# Fitting a nanobody to a Xanthomonas tail assembly chaperone

A protein surface that mixes oily and polar groups poses an awkward chemical problem. Covering the oily parts pays, but every charge or amide buried along the way gives up water and needs a new partner. This site on a tail assembly chaperone from Xanthomonas is such a surface, with helices and a strand carrying hydrophobic side chains among glutamines and charges of both signs.

The target sequence: MSIKRGQAPKKIAAPLKFAGVAEKFQLDVVFINRKPSEVDALIAEGKSVSEVILFLLDSWDTDYPLSVEGINELEDDHMGVCQGIIQGYYRARRVDLEKN

The starting nanobody: QVQLQESGGGLVQAGGSLRLSCAASGSISSDDTMGWYRQAPGKLRELVAAIISERLIDYADSVKGRFTISRDNAKNTVYLQMNSLKAEDTAVYYCNAGVSSGDVIENYWGQGTQVTVSS

Here is the predicted structure of the unmutated complex.
Amino acid sequence: MSIKRGQAPKKIAAPLKFAGVAEKFQLDVVFINRKPSEVDALIAEGKSVSEVILFLLDSWDTDYPLSVEGINELEDDHMGVCQGIIQGYYRARRVDLEKN
Amino acid sequence: QVQLQESGGGLVQAGGSLRLSCAASGSISSDDTMGWYRQAPGKLRELVAAIISERLIDYADSVKGRFTISRDNAKNTVYLQMNSLKAEDTAVYYCNAGVSSGDVIENYWGQGTQVTVSS
């Protein structure tokens, strides 16, 4: 089946699983499939990681508010989770050459 | 199964420079995240800089323009070049990695290296 323009998913559901020394947890998110140039523009404007995450998330399954403040609180409680969310976004978008 | 070892900390005069290194052992790839956090006495640990999946470089506002993060994927090593150091930069600096193992992102920390900036 040939790929055609307009077939890219607009939203990407991703179960993000995290593991550290003291804890393991899962954060189920729905990403908005933003263009790389849109993300790069936010970074060039000096936006924080929390602002970038808010730009990328449609929803998530936690009672932390989906806002810069809630994302910062989640990071304060689970250090490294913000980088992990961004890492999960690029992992979810990535297309790999299929192996046998 | 990833181990992180920091080096390069020490005592430096205000306005001076230091370069921190963090070598990762074990299975780590260029798609994984590496970075630096710091913790000053009486304060919470805070992000300093990270290279996220070789896609994004994030800096804390307080270090932008003075610190530069870089990564040598062949050596699995991340560096933090710290210029124009201030007393407020005094802290223990921790290497951090977010490593994908299957569908899990595993979070690893180094032991920390002390940076002390004297006036």

All structures and binding effects here are model predictions, and experiments might show something different. Each mutant is built on and compared with the template, meaning the best design so far. Swaps are always in the nanobody, whose binding loops are CDR1, CDR2 and CDR3.

## 1. R55→N and D103→I

Incorporating R55→N and D103→I is predicted to reduce affinity sharply. In the template, R55 in CDR2 forms a salt bridge with target D40 and leans on target Y90, while D103 in CDR3 pairs with target K17. Both charges disappear, and the mutant cannot be placed reliably on the target. The lost ion pairs are a plausible cause, though the two swaps cannot be judged separately.

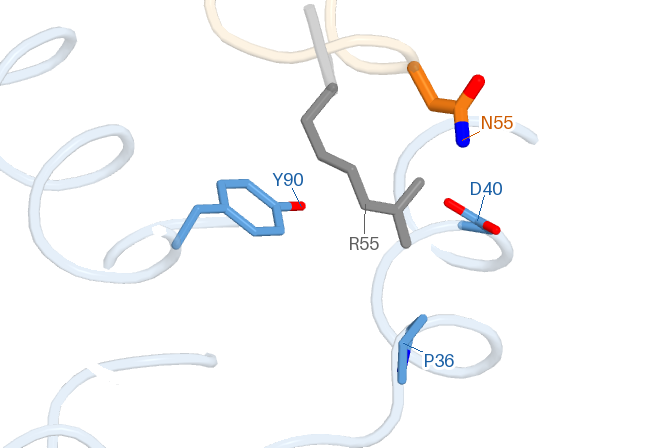
R55→N beside target P36, D40 and Y90, with the old side chain in gray, the new one in orange and target residues in blue. Throughout, dashed lines are the polar contacts of just the one model drawn; the text counts only contacts that most of the models share.

## 2. T33→S

In the T33→S mutant, the modelled interaction with the target is preserved. Serine keeps the hydroxyl of this CDR1 residue, and it still touches target Q83 and hydrogen bonds to target Q87. Other contacts shift, including loss of the bridge from binder R55 to target D40, with little net effect. The threonine methyl seems dispensable, but the template stays as it is.

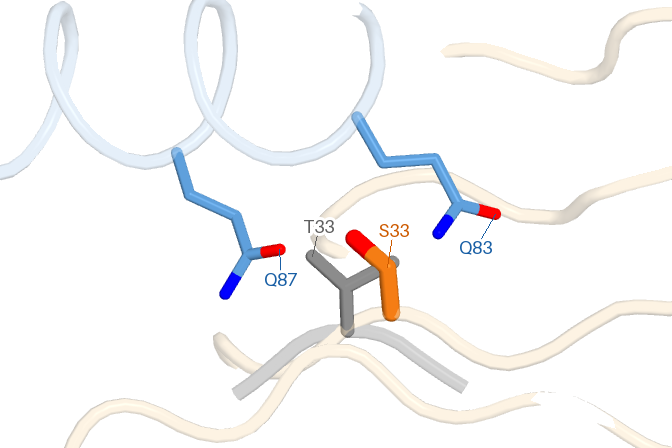
T33→S with target Q83 and Q87.

## 3. D103→G

D103→G comes with a prediction of a large affinity loss. The CDR3 aspartate lies against target K17 and forms a salt bridge with it, whereas the glycine mutant finds no dependable binding arrangement. This time the position is tested alone. The charge pair probably matters, although a glycine next to binder G102 may also make the loop too floppy.

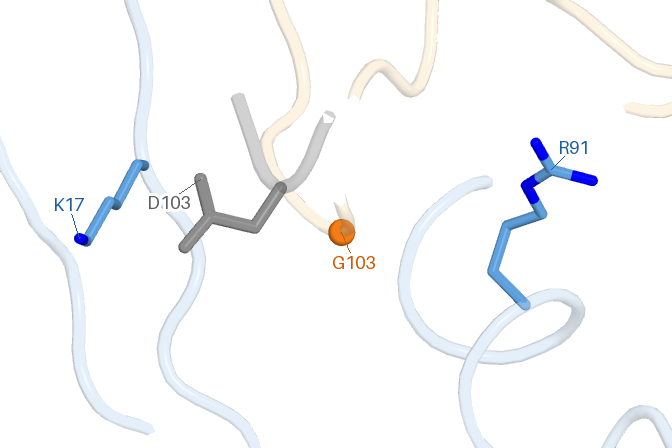
D103→G with target K17 and R91.

## 4. G98→I and S100→T

For G98→I with S100→T, predicted binding improves relative to the template. Both CDR3 positions keep their hydrogen bonds to target Q87, position 98 through its backbone. The isoleucine now also rests on target G80, and the threonine reaches target R91. Added carbon probably fills spare room without disturbing the polar contacts, though either swap could supply the gain. Both enter the template.

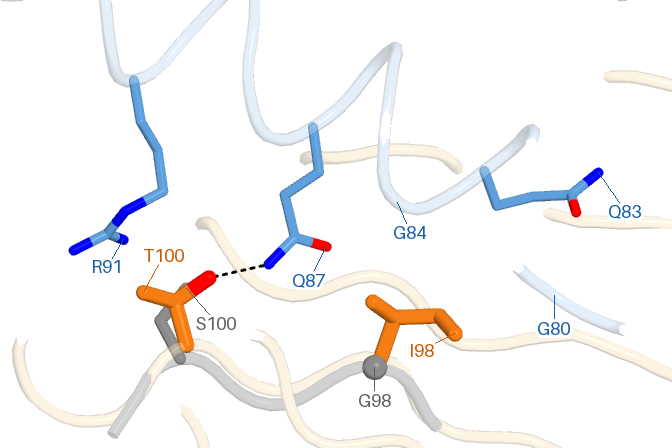
G98→I and S100→T with target G80, Q83, G84, Q87 and R91.

## 5. D31→E and V104→R

Incorporating D31→E and V104→R is not expected to alter affinity appreciably. The longer acid in CDR1 keeps the salt bridge to target R94. In CDR3, position 104 leaves target K17 and settles against target K24, bringing like charges close together. Contact and repulsion may roughly cancel, and neither swap is kept.

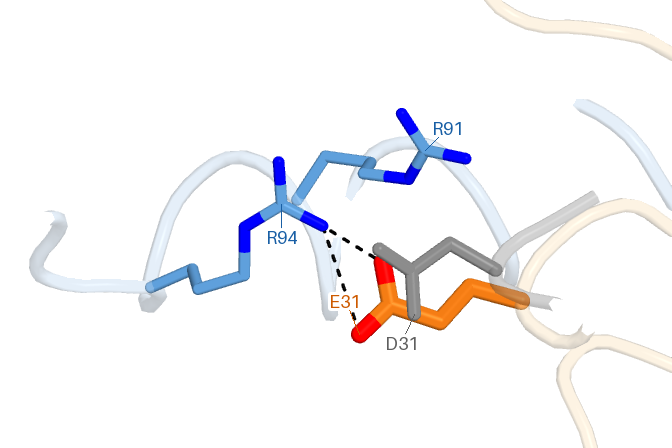
D31→E with target R91 and R94.

## 6. S101→R

In the S101→R mutant, the computed interaction is essentially unchanged. Neither serine nor arginine makes lasting contact with the target from this CDR3 position. The extra bulk and charge presumably stay in water, and the template keeps its serine.

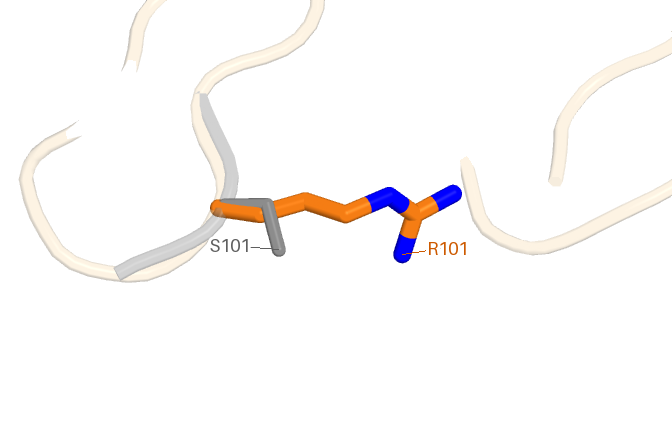
S101→R, with no target residue near enough to be drawn.

## 7. T33→P and L56→P

The prediction for T33→P with L56→P is a steep loss of affinity. Binder T33 holds target Q87 through both backbone and side chain, and L56 in CDR2 touches target I43. With the prolines, no convincing complex emerges. Proline lacks a backbone NH and restricts the shape of the chain, so either loop could be distorted.

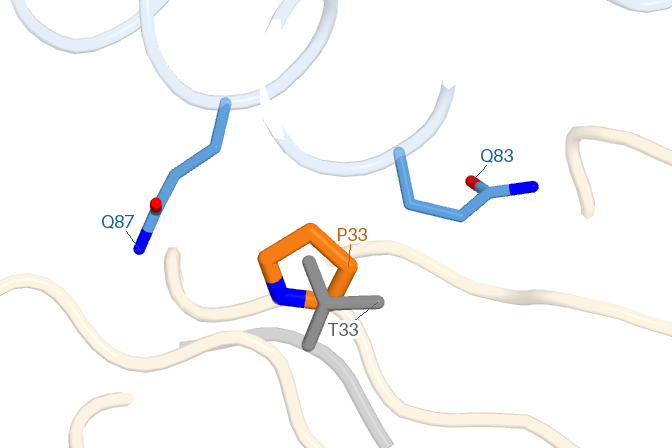
T33→P with target Q83 and Q87.

## 8. D58→F

With D58→F, modelled binding improves over the template. The CDR2 aspartate touches only target V49, while phenylalanine spreads across target I43, S48, V49, V52 and I86. This patch is mostly hydrocarbon, so it likely suits an aromatic ring better than a charge that is costly to take out of water. Binder S53 also gains contact with target Y90, and binder K64 hydrogen bonds to the backbone of target G46. F58 joins the template.

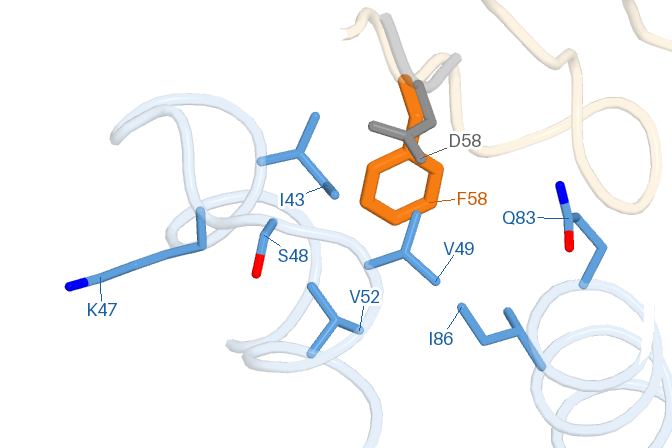
D58→F among target I43, K47, S48, V49, V52, Q83 and I86.

## 9. T33→E and D103→T

Incorporating T33→E and D103→T is predicted to cut affinity severely. Glutamate keeps the backbone hydrogen bond to target Q87 but loses the side-chain one. Threonine at 103 makes a backbone hydrogen bond with target K17 in place of the salt bridge. In the framework, binder Y37 loses its bonds to target E75, G80 and Q83. A new bridge from binder D32 to target R91 apparently cannot compensate.

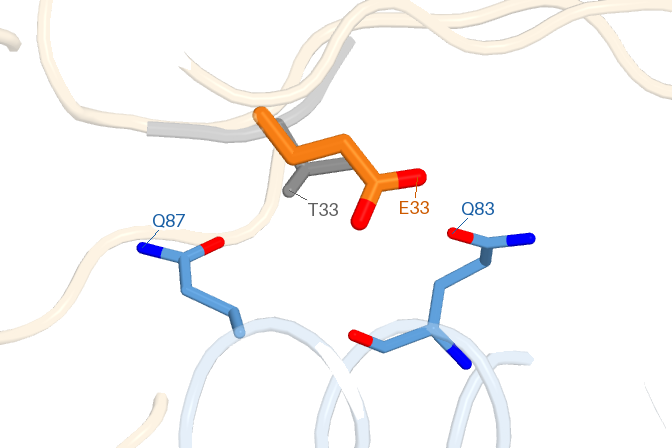
T33→E with target Q83 and Q87.

## 10. I52→L

In the I52→L mutant, the predicted interaction holds about level. Moving the branch point shifts this CDR2 side chain from target Q83 and I86 to target Y90, while binder D32 and the backbone of binder T33 lose hydrogen bonds to target Q87. The new packing seems a fair trade, but no more, so I52 stays.

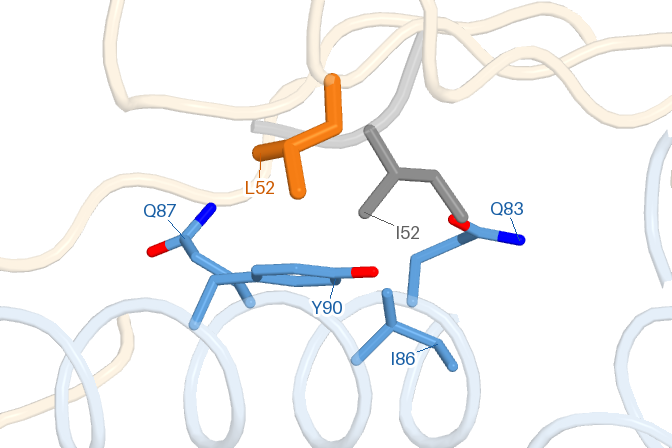
I52→L with target Q83, I86, Q87 and Y90.

## 11. T33→V and V104→F

T33→V with V104→F is flagged for a large predicted affinity loss. Valine has the shape of threonine without the hydroxyl, and it touches target Q83 and Q87 but no longer hydrogen bonds to the latter. In CDR3, phenylalanine presses against target K17 and A19, which the old valine only grazes. Binder Y37 also loses its bonds to target G80 and Q83. Since serine is tolerated at 33, the missing hydroxyl is a reasonable suspect, but the new ring may share the blame.

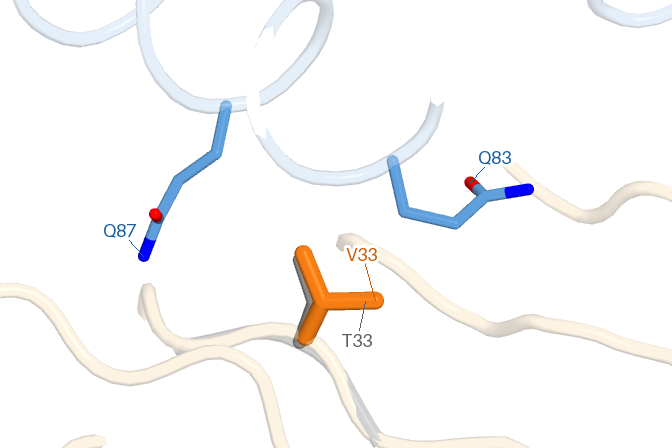
T33→V with target Q83 and Q87.

## 12. L56→A and I105→F

For L56→A with I105→F, computed binding improves on the template. In CDR3, position 105 keeps its backbone hydrogen bonds with target K17 and A19 and its contacts with target L16, F18 and G84. The ring extends that reach to target Q87, G88 and R91. Glycines leave room on the face of a helix, which a flat ring plausibly fills.

In CDR2, the alanine gives up target V39 and I43 but still touches target Y90. The contacts point toward the ring as the source of the gain, although neither swap is tested alone. Both are carried forward.

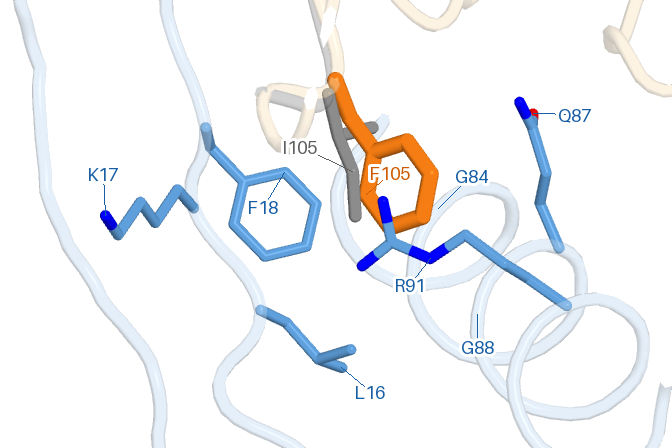
I105→F among target L16, K17, F18, G84, Q87, G88 and R91.

## 13. N107→E

Incorporating N107→E is expected to leave affinity about where it is. This CDR3 residue loses its side-chain hydrogen bond to the backbone of target M79, but its own backbone still pairs with target A19. That main-chain bond may be the more important one, and either residue can supply it. The template retains N107.

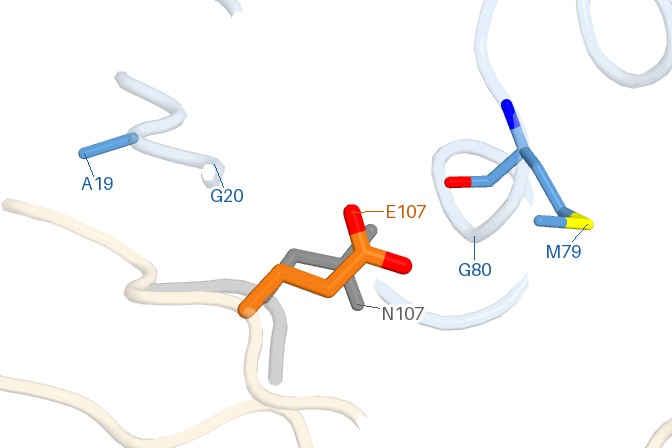
N107→E with target A19, G20, M79 and G80.

## 14. S53→P and V104→A

In the mutant with S53→P and V104→A, the modelled interaction is greatly weakened. Position 53 in CDR2 moves from target Y90 to target Q87, while alanine at 104 still touches target K17. Binder I98 also loses contact with target Q83 and G84. Proline may reshape CDR2 and shift how the nanobody sits, but a cost from trimming the valine cannot be excluded.

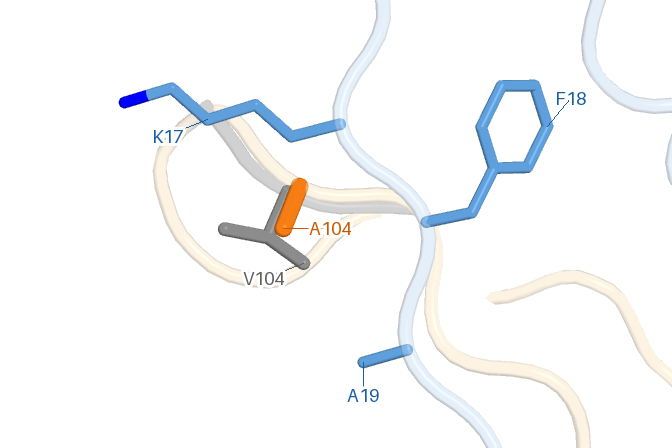
V104→A with target K17, F18 and A19.

## 15. D32→T and E106→L

The prediction for D32→T with E106→L is a loss of affinity. D32 in CDR1 hydrogen bonds to target Q87, which threonine hardly reaches, and the backbone bond from binder T33 to that glutamine goes too. Position 106 in CDR3 only brushes target A19 before and after. The contacts therefore suggest trouble around Q87, without proving which swap is responsible.

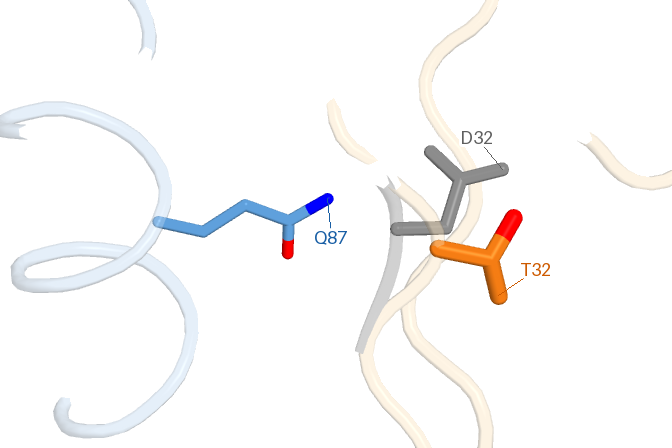
D32→T with target Q87.

## 16. I52→F

With I52→F, predicted binding deteriorates badly relative to the template. The ring still meets target Q83 and I86 but loses target Q87. Elsewhere, binder L47, S53 and I98 come away from target Q83, Y90 and G84, respectively. Given that leucine is tolerated here, phenylalanine is probably too bulky and pries the surrounding interface apart.

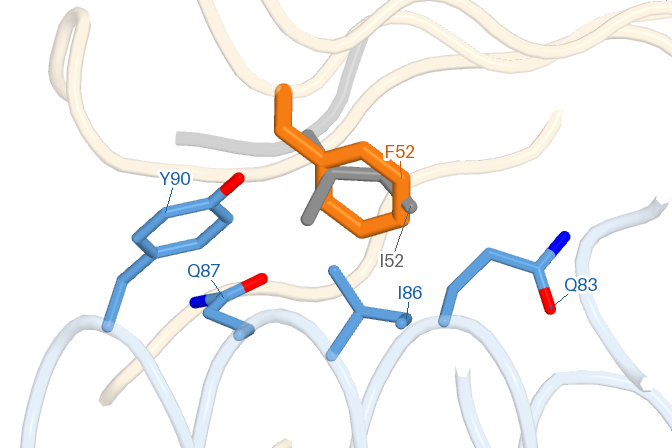
I52→F with target Q83, I86, Q87 and Y90.

## 17. F58→D and F105→I

Incorporating F58→D and F105→I is computed to reduce affinity greatly. Both positions return to their starting residues. Aspartate at 58 retains only target V49 from the hydrophobic patch. Isoleucine at 105 holds on to the target strand but lets go of target G84, Q87, G88 and R91 on the helix. This supports the value of the rings as a pair, without dividing the credit between them.

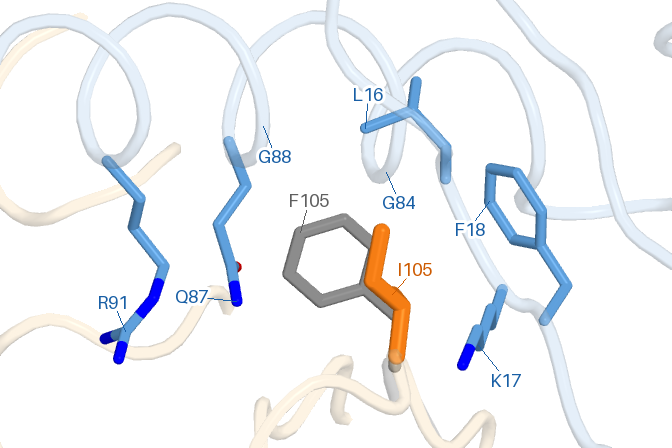
F105→I among target L16, K17, F18, G84, Q87, G88 and R91.

## 18. E106→F

In the E106→F mutant, the predicted interaction is preserved. The CDR3 ring rests on target A19, which glutamate merely skims, while binder F105 loses contact with target Q87. An alanine probably offers too little surface to reward a large hydrophobic group, and the swap is not kept.

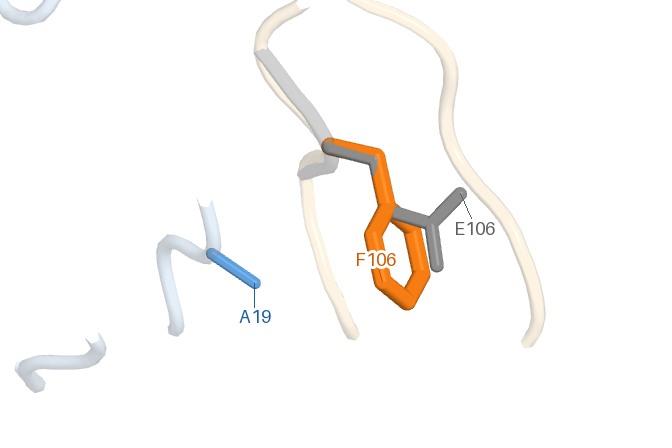
E106→F with target A19.

## What this target wants from a binder

The best design overall is mutant 12, which carries L56→A, D58→F, G98→I, S100→T and I105→F. It is predicted to bind far better than the starting nanobody, and its interface is modelled with confidence.

Its sequence: QVQLQESGGGLVQAGGSLRLSCAASGSISSDDTMGWYRQAPGKLRELVAAIISERAIFYADSVKGRFTISRDNAKNTVYLQMNSLKAEDTAVYYCNAIVTSGDVFENYWGQGTQVTVSS

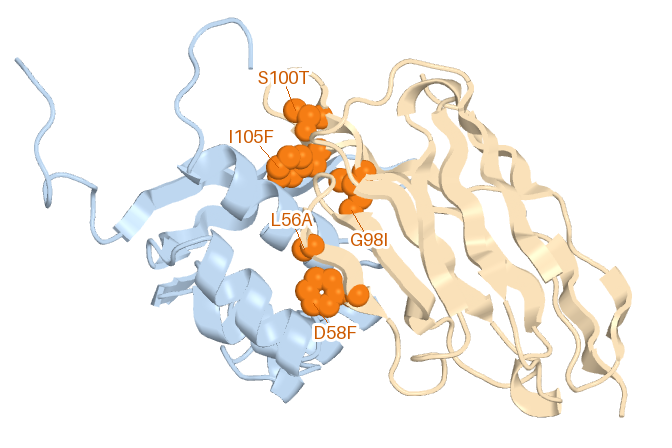
The whole final complex, with the target in pale blue, the binder in pale orange and the side chains that differ from the start as orange spheres.

The predictions favor aromatic rings where the target has room for them. Binder F58 covers the patch around target I43, V49, V52 and I86, and is the only gain traced to a single swap. Binder F105 spans the target strand and the helix face at G84 and G88. Nearby, the branched side chains of binder I98 and T100 are favored as a pair. Binder position 52 suits a medium aliphatic residue, either isoleucine or leucine.

Around this packing, the predictions favor keeping the polar partners. The clearest is binder D103 opposite target K17, since every mutant that removes this acid fares much worse. A small hydroxyl side chain at binder position 33 and an aspartate at 32 appear to suit target Q87, though the losses there come from paired swaps. The design also retains salt bridges from binder D31 and R55 to target R94 and D40, along with backbone pairing from binder positions 105 and 107 to the target strand.

The modelled results argue against a ring at binder position 52, a return to aspartate at 58 and removal of the charge at 103. Prolines in CDR1 and CDR2 also look risky, although none is tested alone. Arginine at 101, phenylalanine at 106 and glutamate at 107 bring no predicted benefit, which suggests that extra bulk or charge helps only where the target offers a matching surface.